A glutamate on one helix of the target, a DinB family protein from Gemmatimonadota, was the most distinctive residue of the site addressed by this 114-residue nanobody. All structures and outcomes were computed, and every statement about binding rests on a predicted score for the interface, not on a measurement. Numbering is sequential along each chain and follows no antibody convention.

Target sequence: MSRPDPSEHAAYYSRYIDLVPEGDVPRTLATQMDETQALLASVPPDRETYRYAPGKWSIRQVVGHLIDTERVFAFRSLWFARAAGSALPSMEQNEWAEVSNAGSRALTELRDEWAALRRDTVAMLRGFDDEAWTCTGVASDSPISVRACAWIIAGHELWHRRGLVRDYGVG

Starting nanobody: QVQLVESGGGLVQAEGSLRLSCLVSGDISPIYALGWYRQAPGKQREFVARIDFRDFTGYADSVRGRFTISKDNSKKTLYLQMGSLQPEDTAVYYCRLRDYRIYWGQGTQVTVSS

Structure prediction before any mutation:
């Protein structure tokens, strides 16, 4: 499926989607995981809890947020692809980061979890037929298509990867 | 019993336009999706466009920007406005309703001559 039309998602998500190259999103997601894992492998153990400023997340918390976000958008894509009529709630990322245990988990553990999740996400997306990719539902009080969910997973990862390099000095 | 009757098919020259209609009769669930599929000779039936009870629309990449799906709830009618038609759009076009059941119309032929 091609890139989602801007009408398929809230305007906010363009910041993520615009970072993703044209192409087959399941393949993009698989390739991106290898690149992101290589970047995270460069983080020394004593830097995993680093925060570049007061009130900012640690590197572990950023990765935990990426895992949580992928699960949320993968579930949204499944829900809408199955033509479920019910709206889905918002994700409160700051509240989730506060109650998350990611900051006390080793980065190697988080990386292993994320790699496994990515394989599952890619398998699910490859199972969608042409109609499924166009299905749309409501999440966070806004319409969003299945294909927009997939592009957001890819773009959100790229956005945070840029931040890890720029602000945390990763890589 | 739900029935779907397509109309509006025909012969049209390349770059032309055509509007398909599908009359929906019977009682349907308040949560539903209507759509158009097409089947060219020797090919599998393929997705063209969908519209659901919230008026959310979706299109196959091959028709995006050229076709517009819409519905009129008061007339119980689904429409497909087809523009910039090409010979590759030649097919039998089927109306489909999906709620907890799946219903198909009998199809209407669209032929695009070069």
């Amino acid at each position: 499926m091609s890139r989602p039309d801007p009408s398929e998602h809230a305007a906010y998500y363009s910041r993520y989607i615009d970072l993703v190259p044209e192409g087959d999103v399941p393949r993009t997601l698989a390739t991106q995981m290898d690149e992101t894992q290589a970047l995270l492998a460069s983080v020394p153990p004593d830097r995993e809890t680093y925060r570049y400023a007061p009130g900012k997340w640690s590197i572990r918390q950023v990765v935990g947020h990426l895992i949580d976000t992928e699960r949320v958008f993968a579930f949204r894509s499944l829900w809408f692809a199955r033509a479920a009529g019910s709206a889905l709630p918002s994700m409160e990322q700051n509240e989730w980061a506060e109650v998350s245990n990611a900051g006390s988990r080793a980065l190697t553990e988080l990386r292993d979890e994320w790699a496994a999740l990515r394989r599952d996400t890619v398998a699910m997306l490859r199972g969608f037929d042409d109609e499924a990719w166009t299905c749309t539902g409501v999440a966070s009080d806004s319409p969003i298509s299945v294909r927009a969910c997939a592009w957001i997973i890819a773009g959100h990862e790229l956005w945070h990867r840029r931040g890890l390099v720029r602000d945390y000095g990763v890589g | 019993q739900v029935q779907l009757v397509e109309s509006g098919g025909g012969l049209v020259q390349a770059e032309g336009s055509l509007r398909l209609s599908c009359l929906v009769s019977g009682d349907i669930s308040p949560i539903y999706a209507l759509g158009w599929y097409r089947q060219a000779p020797g090919k599998q039936r393929e997705f063209v466009a969908r519209i659901d009870f919230r008026d959310f629309t979706g299109y196959a990449d091959s028709v995006r920007g050229r076709f517009t799906i819409s519905k009129d709830n008061s007339k119980k009618t689904l429409y497909l406005q087809m523009g910039s038609l090409q010979p590759e759009d030649t097919a039998v076009y089927y109306c489909r309703l999906r709620d907890y059941r799946i219903y198909w119309g009998q199809g209407t032929q669209v032929t695009v001559s070069s």

In the starting model, that glutamate, Glu131, formed salt bridges with the binder's Arg50 (CDR2) and Arg96 (CDR3) and a hydrogen bond with its framework Tyr37. Binder Phe47 lay against target Asp130, Glu131 and Thr134, while Phe56 of CDR2 covered the target's strand residues Thr136, Gly137, Val138 and Pro143. Framework Asp61 and Arg64 hydrogen-bonded to the target's N-terminus, and Asp61 also paired with target Arg147. Each round altered the binder and was compared with the working design, the best obtained up to that point.

Round 1 introduced R54V in CDR2 and was expected to reduce affinity greatly. Arg54 had donated a hydrogen bond to the backbone of Gly85, in a target loop, which a valine side chain cannot do. The variant could not be placed on the target with confidence, so the part played by that bond remained uncertain. The starting design was retained.

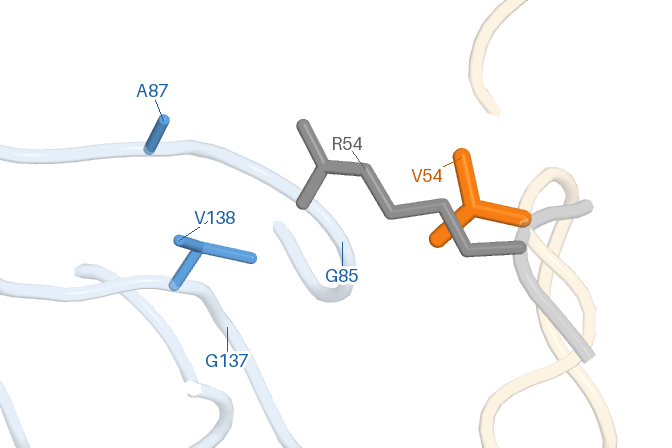
R54V beside target Gly85, Ala87, Gly137 and Val138, with the old side chain in gray, the new one in orange and the target in blue. Each close-up shows one of several predicted models, with close polar atoms joined by dashes; the text counts only contacts that most of the models share.

In round 2, R98H in CDR3 was inferior by the score and was discarded. Arg98 had only grazed target Glu131, and histidine made no persistent contact, although binder Arg64 gained a salt bridge to target Asp5. A shorter, mostly neutral side chain may have offered less attraction to the glutamate.

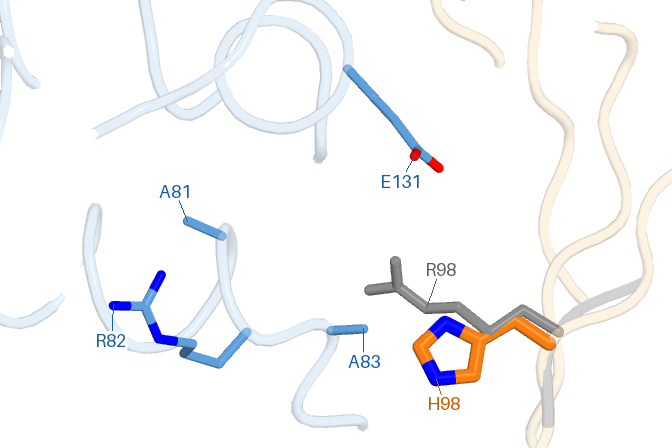
R98H with target Ala81, Arg82, Ala83 and Glu131.

Round 3 combined A33T in CDR1, R54V in CDR2 and Y100S in CDR3, giving a variant much less likely to bind, by the model. No reliable complex emerged, and none of the changes was kept. Neither Ala33 nor Tyr100 had been in stable contact with the target. Since R54V alone had already had this effect on the same sequence, nothing could be concluded about the other two.

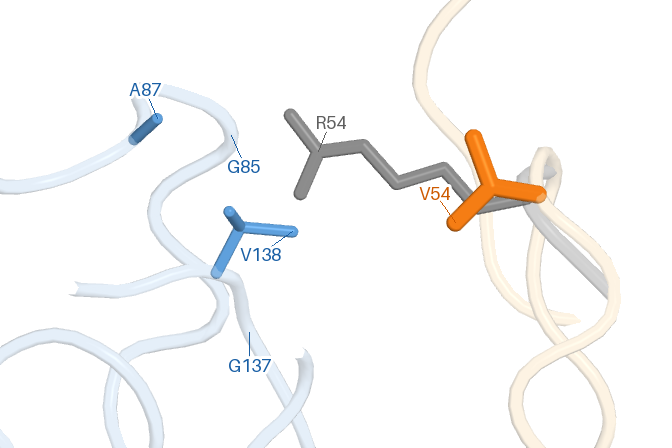
R54V, overlaid on the earlier design's pose, near target Gly85, Ala87, Gly137 and Val138.

Round 4 brought together I31K in CDR1, D55G in CDR2 and I102T in CDR3, a set expected to enhance affinity. The contacts did not explain the gain: residue 31 brushed target Gly85 before and after, and residues 55 and 102 stayed clear of the target. Together the changes made the binder more positive, which might suit the acidic helix, and glycine may have let the CDR2 turn relax. No single change could be credited, and all three entered the working design.

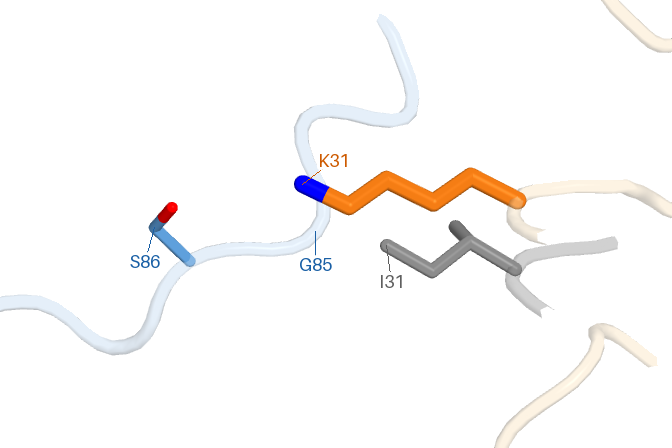
I31K next to target Gly85 and Ser86.

Round 5 paired R54L and T57S in CDR2 with R96T in CDR3, and the variant was less likely to bind, by the model. Leucine only skimmed target Gly85 where arginine had hydrogen-bonded, and Ser57 lost the faint contact of threonine with target Thr134 and Thr136. Thr96 gave up the salt bridge to Glu131. That lost charge pair was a plausible cause, though it was not tested separately. The set was dropped.

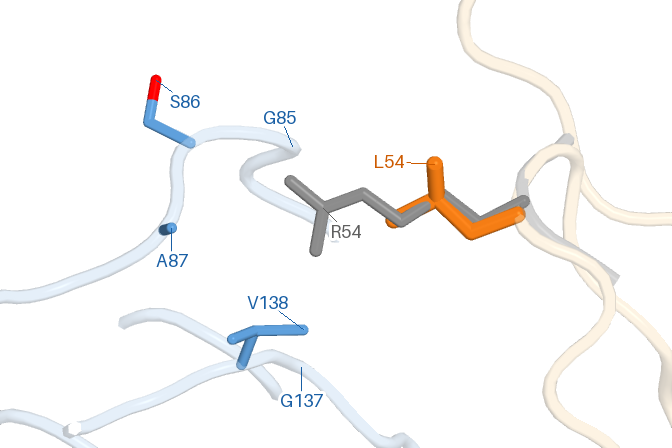
R54L with target Gly85, Ser86, Ala87, Gly137 and Val138.

G58I in CDR2, the change in round 6, proved far inferior by the score and was rejected. Gly58 had lightly touched target Thr134, and with isoleucine the model found no dependable arrangement of the two proteins. There was probably little room for a branched side chain here, or the binder's backbone needed the flexibility of glycine.

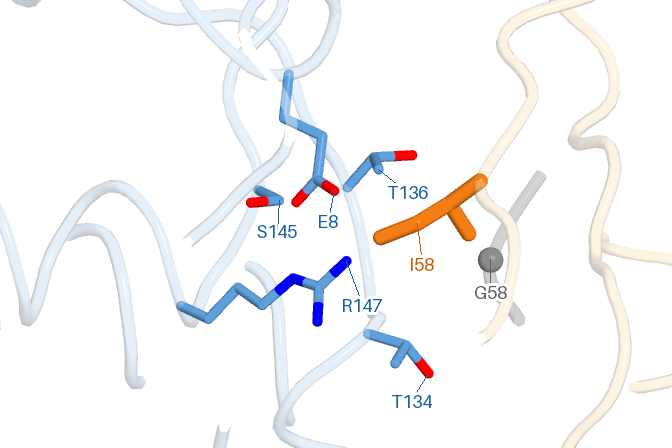
G58I among target Glu8, Thr134, Thr136, Ser145 and Arg147.

Round 7 applied R54V to the working design, where it was expected to enhance affinity. Valine exchanged the hydrogen bond to target Gly85 for close packing against that residue, and binder Phe56 now reached Gly85 too. A compact nonpolar group can sit well against a glycine, whose backbone is unshielded by a side chain. The reversal from round 1 showed that the effect depended on the changes from round 4, perhaps because neighbouring Gly55 let the loop settle differently. Val54 was carried forward.

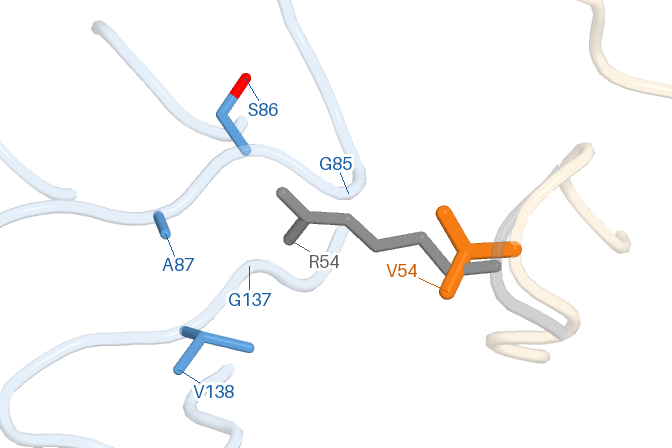
R54V facing target Gly85, Ser86, Ala87, Gly137 and Val138.

In round 8, F53L and F56G in CDR2 accompanied R98L in CDR3, and the model judged the result much less likely to bind. Phe53 had made only marginal contact with target Ala84, but Phe56 had spanned Gly85 and the strand patch, and Arg98 had by then formed a salt bridge with Glu131. Removing both a broad packing surface and a charge pair may explain why no credible complex was obtained. The working design stood.

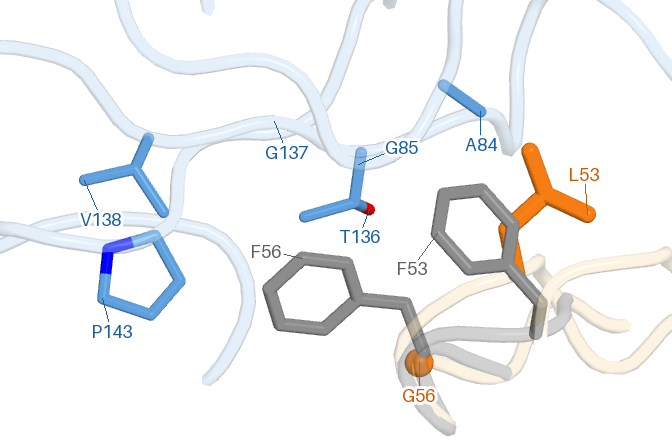
F56G and F53L, overlaid on the earlier design's pose, with target Ala84, Gly85, Thr136, Gly137, Val138 and Pro143.

Round 9 tested F56L alone, and it was expected to reduce affinity sharply. Leucine still rested on target Thr136 and Gly137 but no longer packed against Gly85, Val138 or Pro143. A new hydrogen bond from binder Asp52 to the Gly85 backbone did not compensate. Hydrophobicity alone appeared insufficient, and the patch seemed to need the reach and flat face of an aromatic ring. Phe56 was kept.

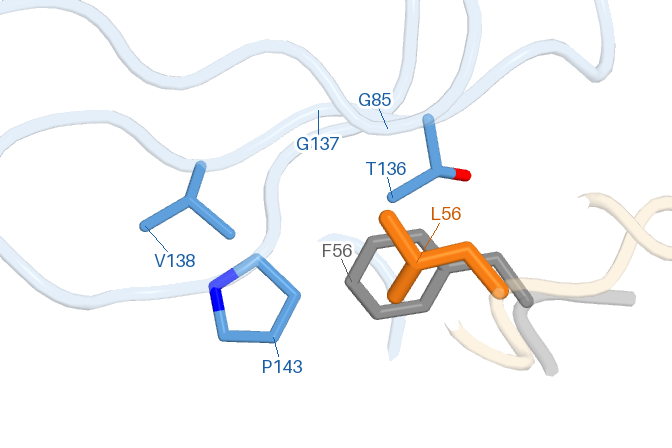
F56L against target Gly85, Thr136, Gly137, Val138 and Pro143.

The CDR2 changes R50I, V54P and G58D made up round 10, which was far inferior by the score. The model could not confidently dock the variant, and it was set aside. Arg50 had packed against target Glu131 and Cys135 while neutralizing the glutamate, a dual role that isoleucine cannot fill. Proline may also have distorted the loop, and aspartate added bulk and charge beside target Thr134. These effects could not be separated.

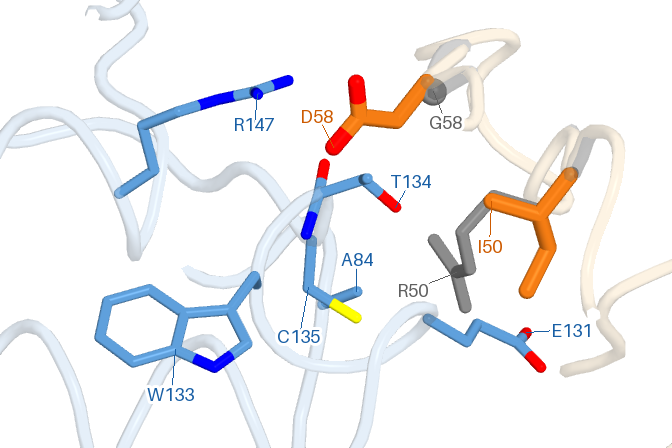
R50I and G58D, overlaid on the earlier design's pose, near target Glu131, Thr134, Cys135 and Arg147.

With R50I, F56L and R98P, round 11 was expected to reduce affinity substantially. The changes removed the arginines at 50 and 98 that had paired with target Glu131, along with the ring over the strand patch, and the binder's position became uncertain. Because F56L had been very costly by itself, the outcome did not establish what either arginine contributed. Nothing was carried forward.

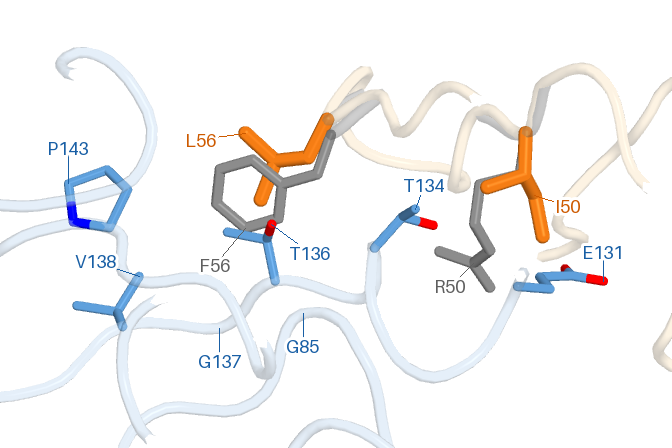
F56L and R50I, overlaid on the earlier design's pose, with target Glu131, Thr136, Gly137, Val138 and Pro143.

Round 12 joined R50I and F56L to T57S, and this variant was far less likely to bind, by the model. Retaining Arg98 did not restore a well-defined complex. Thr57 had been only a peripheral neighbour of target Thr134, so the lost ring and the lost Arg50 salt bridge were the likelier causes. The working design was unchanged.

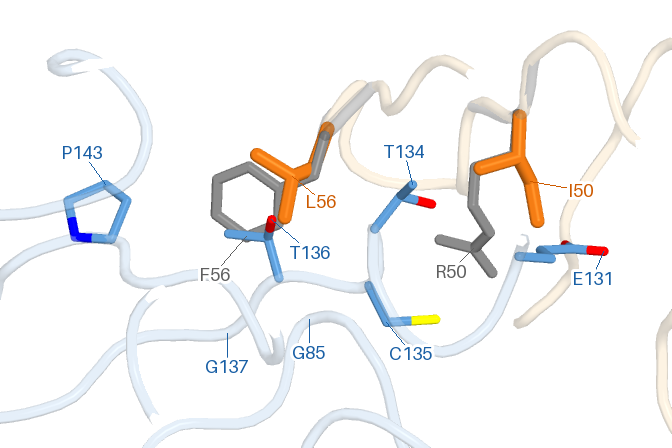
F56L and R50I, overlaid on the earlier design's pose, beside target Glu131, Cys135, Thr136, Gly137 and Pro143.

Round 13 placed R50V, D52I and G58R in CDR2 and was markedly inferior by the score. Valine could not reproduce the salt bridge to target Glu131, and isoleucine replaced an aspartate that had lain loosely by target Ala84, Gly85 and Thr136. Arginine at 58 did not make up for the charge removed at 50 and may itself have crowded target Thr134. No trustworthy placement was found, and the changes were abandoned.

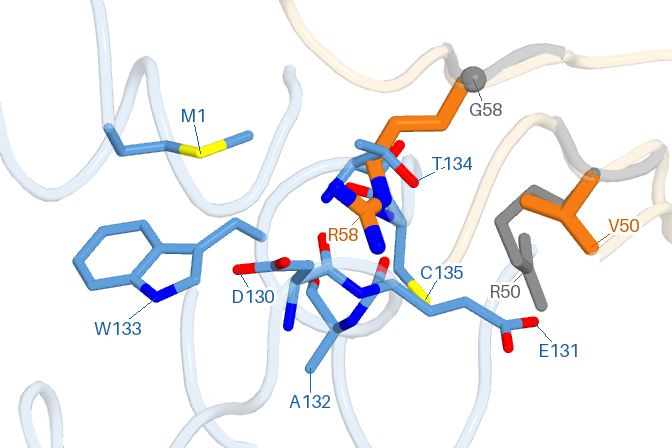
G58R and R50V, overlaid on the earlier design's pose, near target Asp130, Glu131, Thr134 and Cys135.

Round 14, K31I, restored the original CDR1 residue and was expected to reduce affinity. Neither side chain held a steady contact with the target, so any benefit of lysine was presumably indirect, through overall charge or loop shape. The result supported Lys31 in this background, and it stayed.

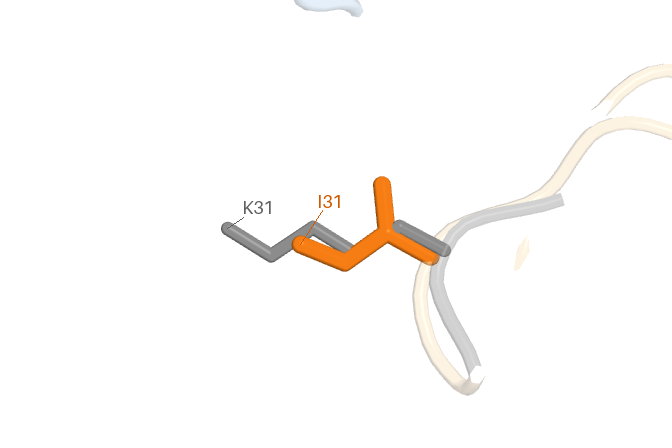
K31I, with no target residue close enough to be drawn.

In round 15, Y59F in CDR2 was essentially equivalent by the score. Both rings made only glancing contact with target Thr134 and Arg147, suggesting that the hydroxyl contributed little. The working design kept its tyrosine.

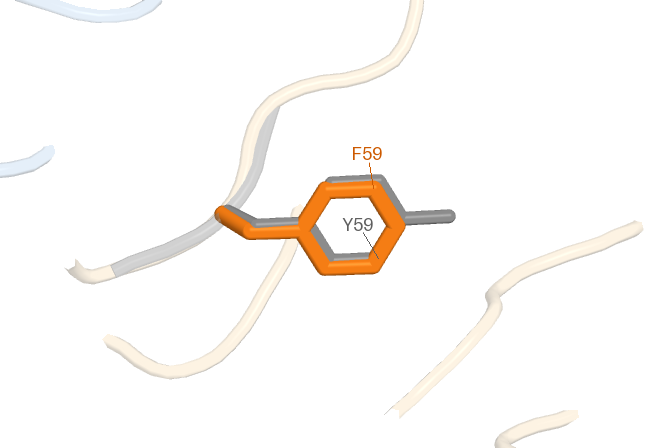
Y59F, with no target residue near enough to appear.

The best design overall was the one from round 7, carrying I31K, R54V, D55G and I102T. It was far superior to the start by the score, although its interface was predicted with only moderate confidence.

Final nanobody: QVQLVESGGGLVQAEGSLRLSCLVSGDISPKYALGWYRQAPGKQREFVARIDFVGFTGYADSVRGRFTISKDNSKKTLYLQMGSLQPEDTAVYYCRLRDYRTYWGQGTQVTVSS

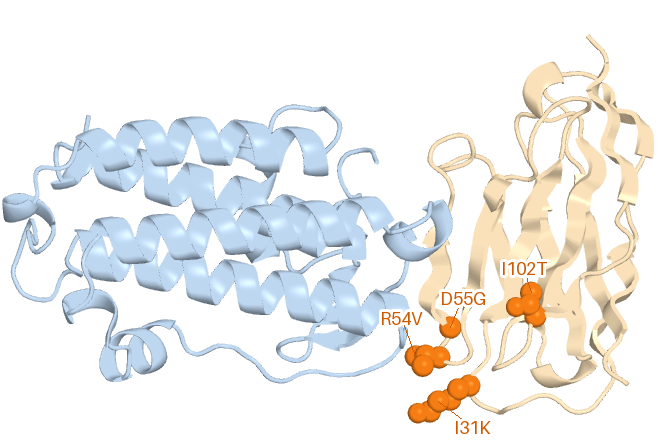
The final complex, with the target in pale blue, the binder in pale orange and the side chains that differ from the start as orange spheres.

The predictions favored a binder that surrounded target Glu131 with long positive side chains (Arg50, Arg96 and Arg98) and a hydrogen-bond donor (Tyr37), although only Arg98 among these was changed alone. They also favored an aromatic ring at binder position 56, stretching from target Gly85 across Thr136, Gly137 and Val138 to Pro143. Lysine was preferred to isoleucine at 31, and a compact valine at 54 suited Gly85, but only once Lys31, Gly55 and Thr102 were present. The framework supplied the rest without being tested: Phe47 lay on the target helix, Asp61 met target Ser2 and Arg147, and Arg64 met target Arg3 and Glu8. By the model, the changes to avoid were shrinking Phe56, adding bulk at Gly58 and stripping positive charge from around Glu131.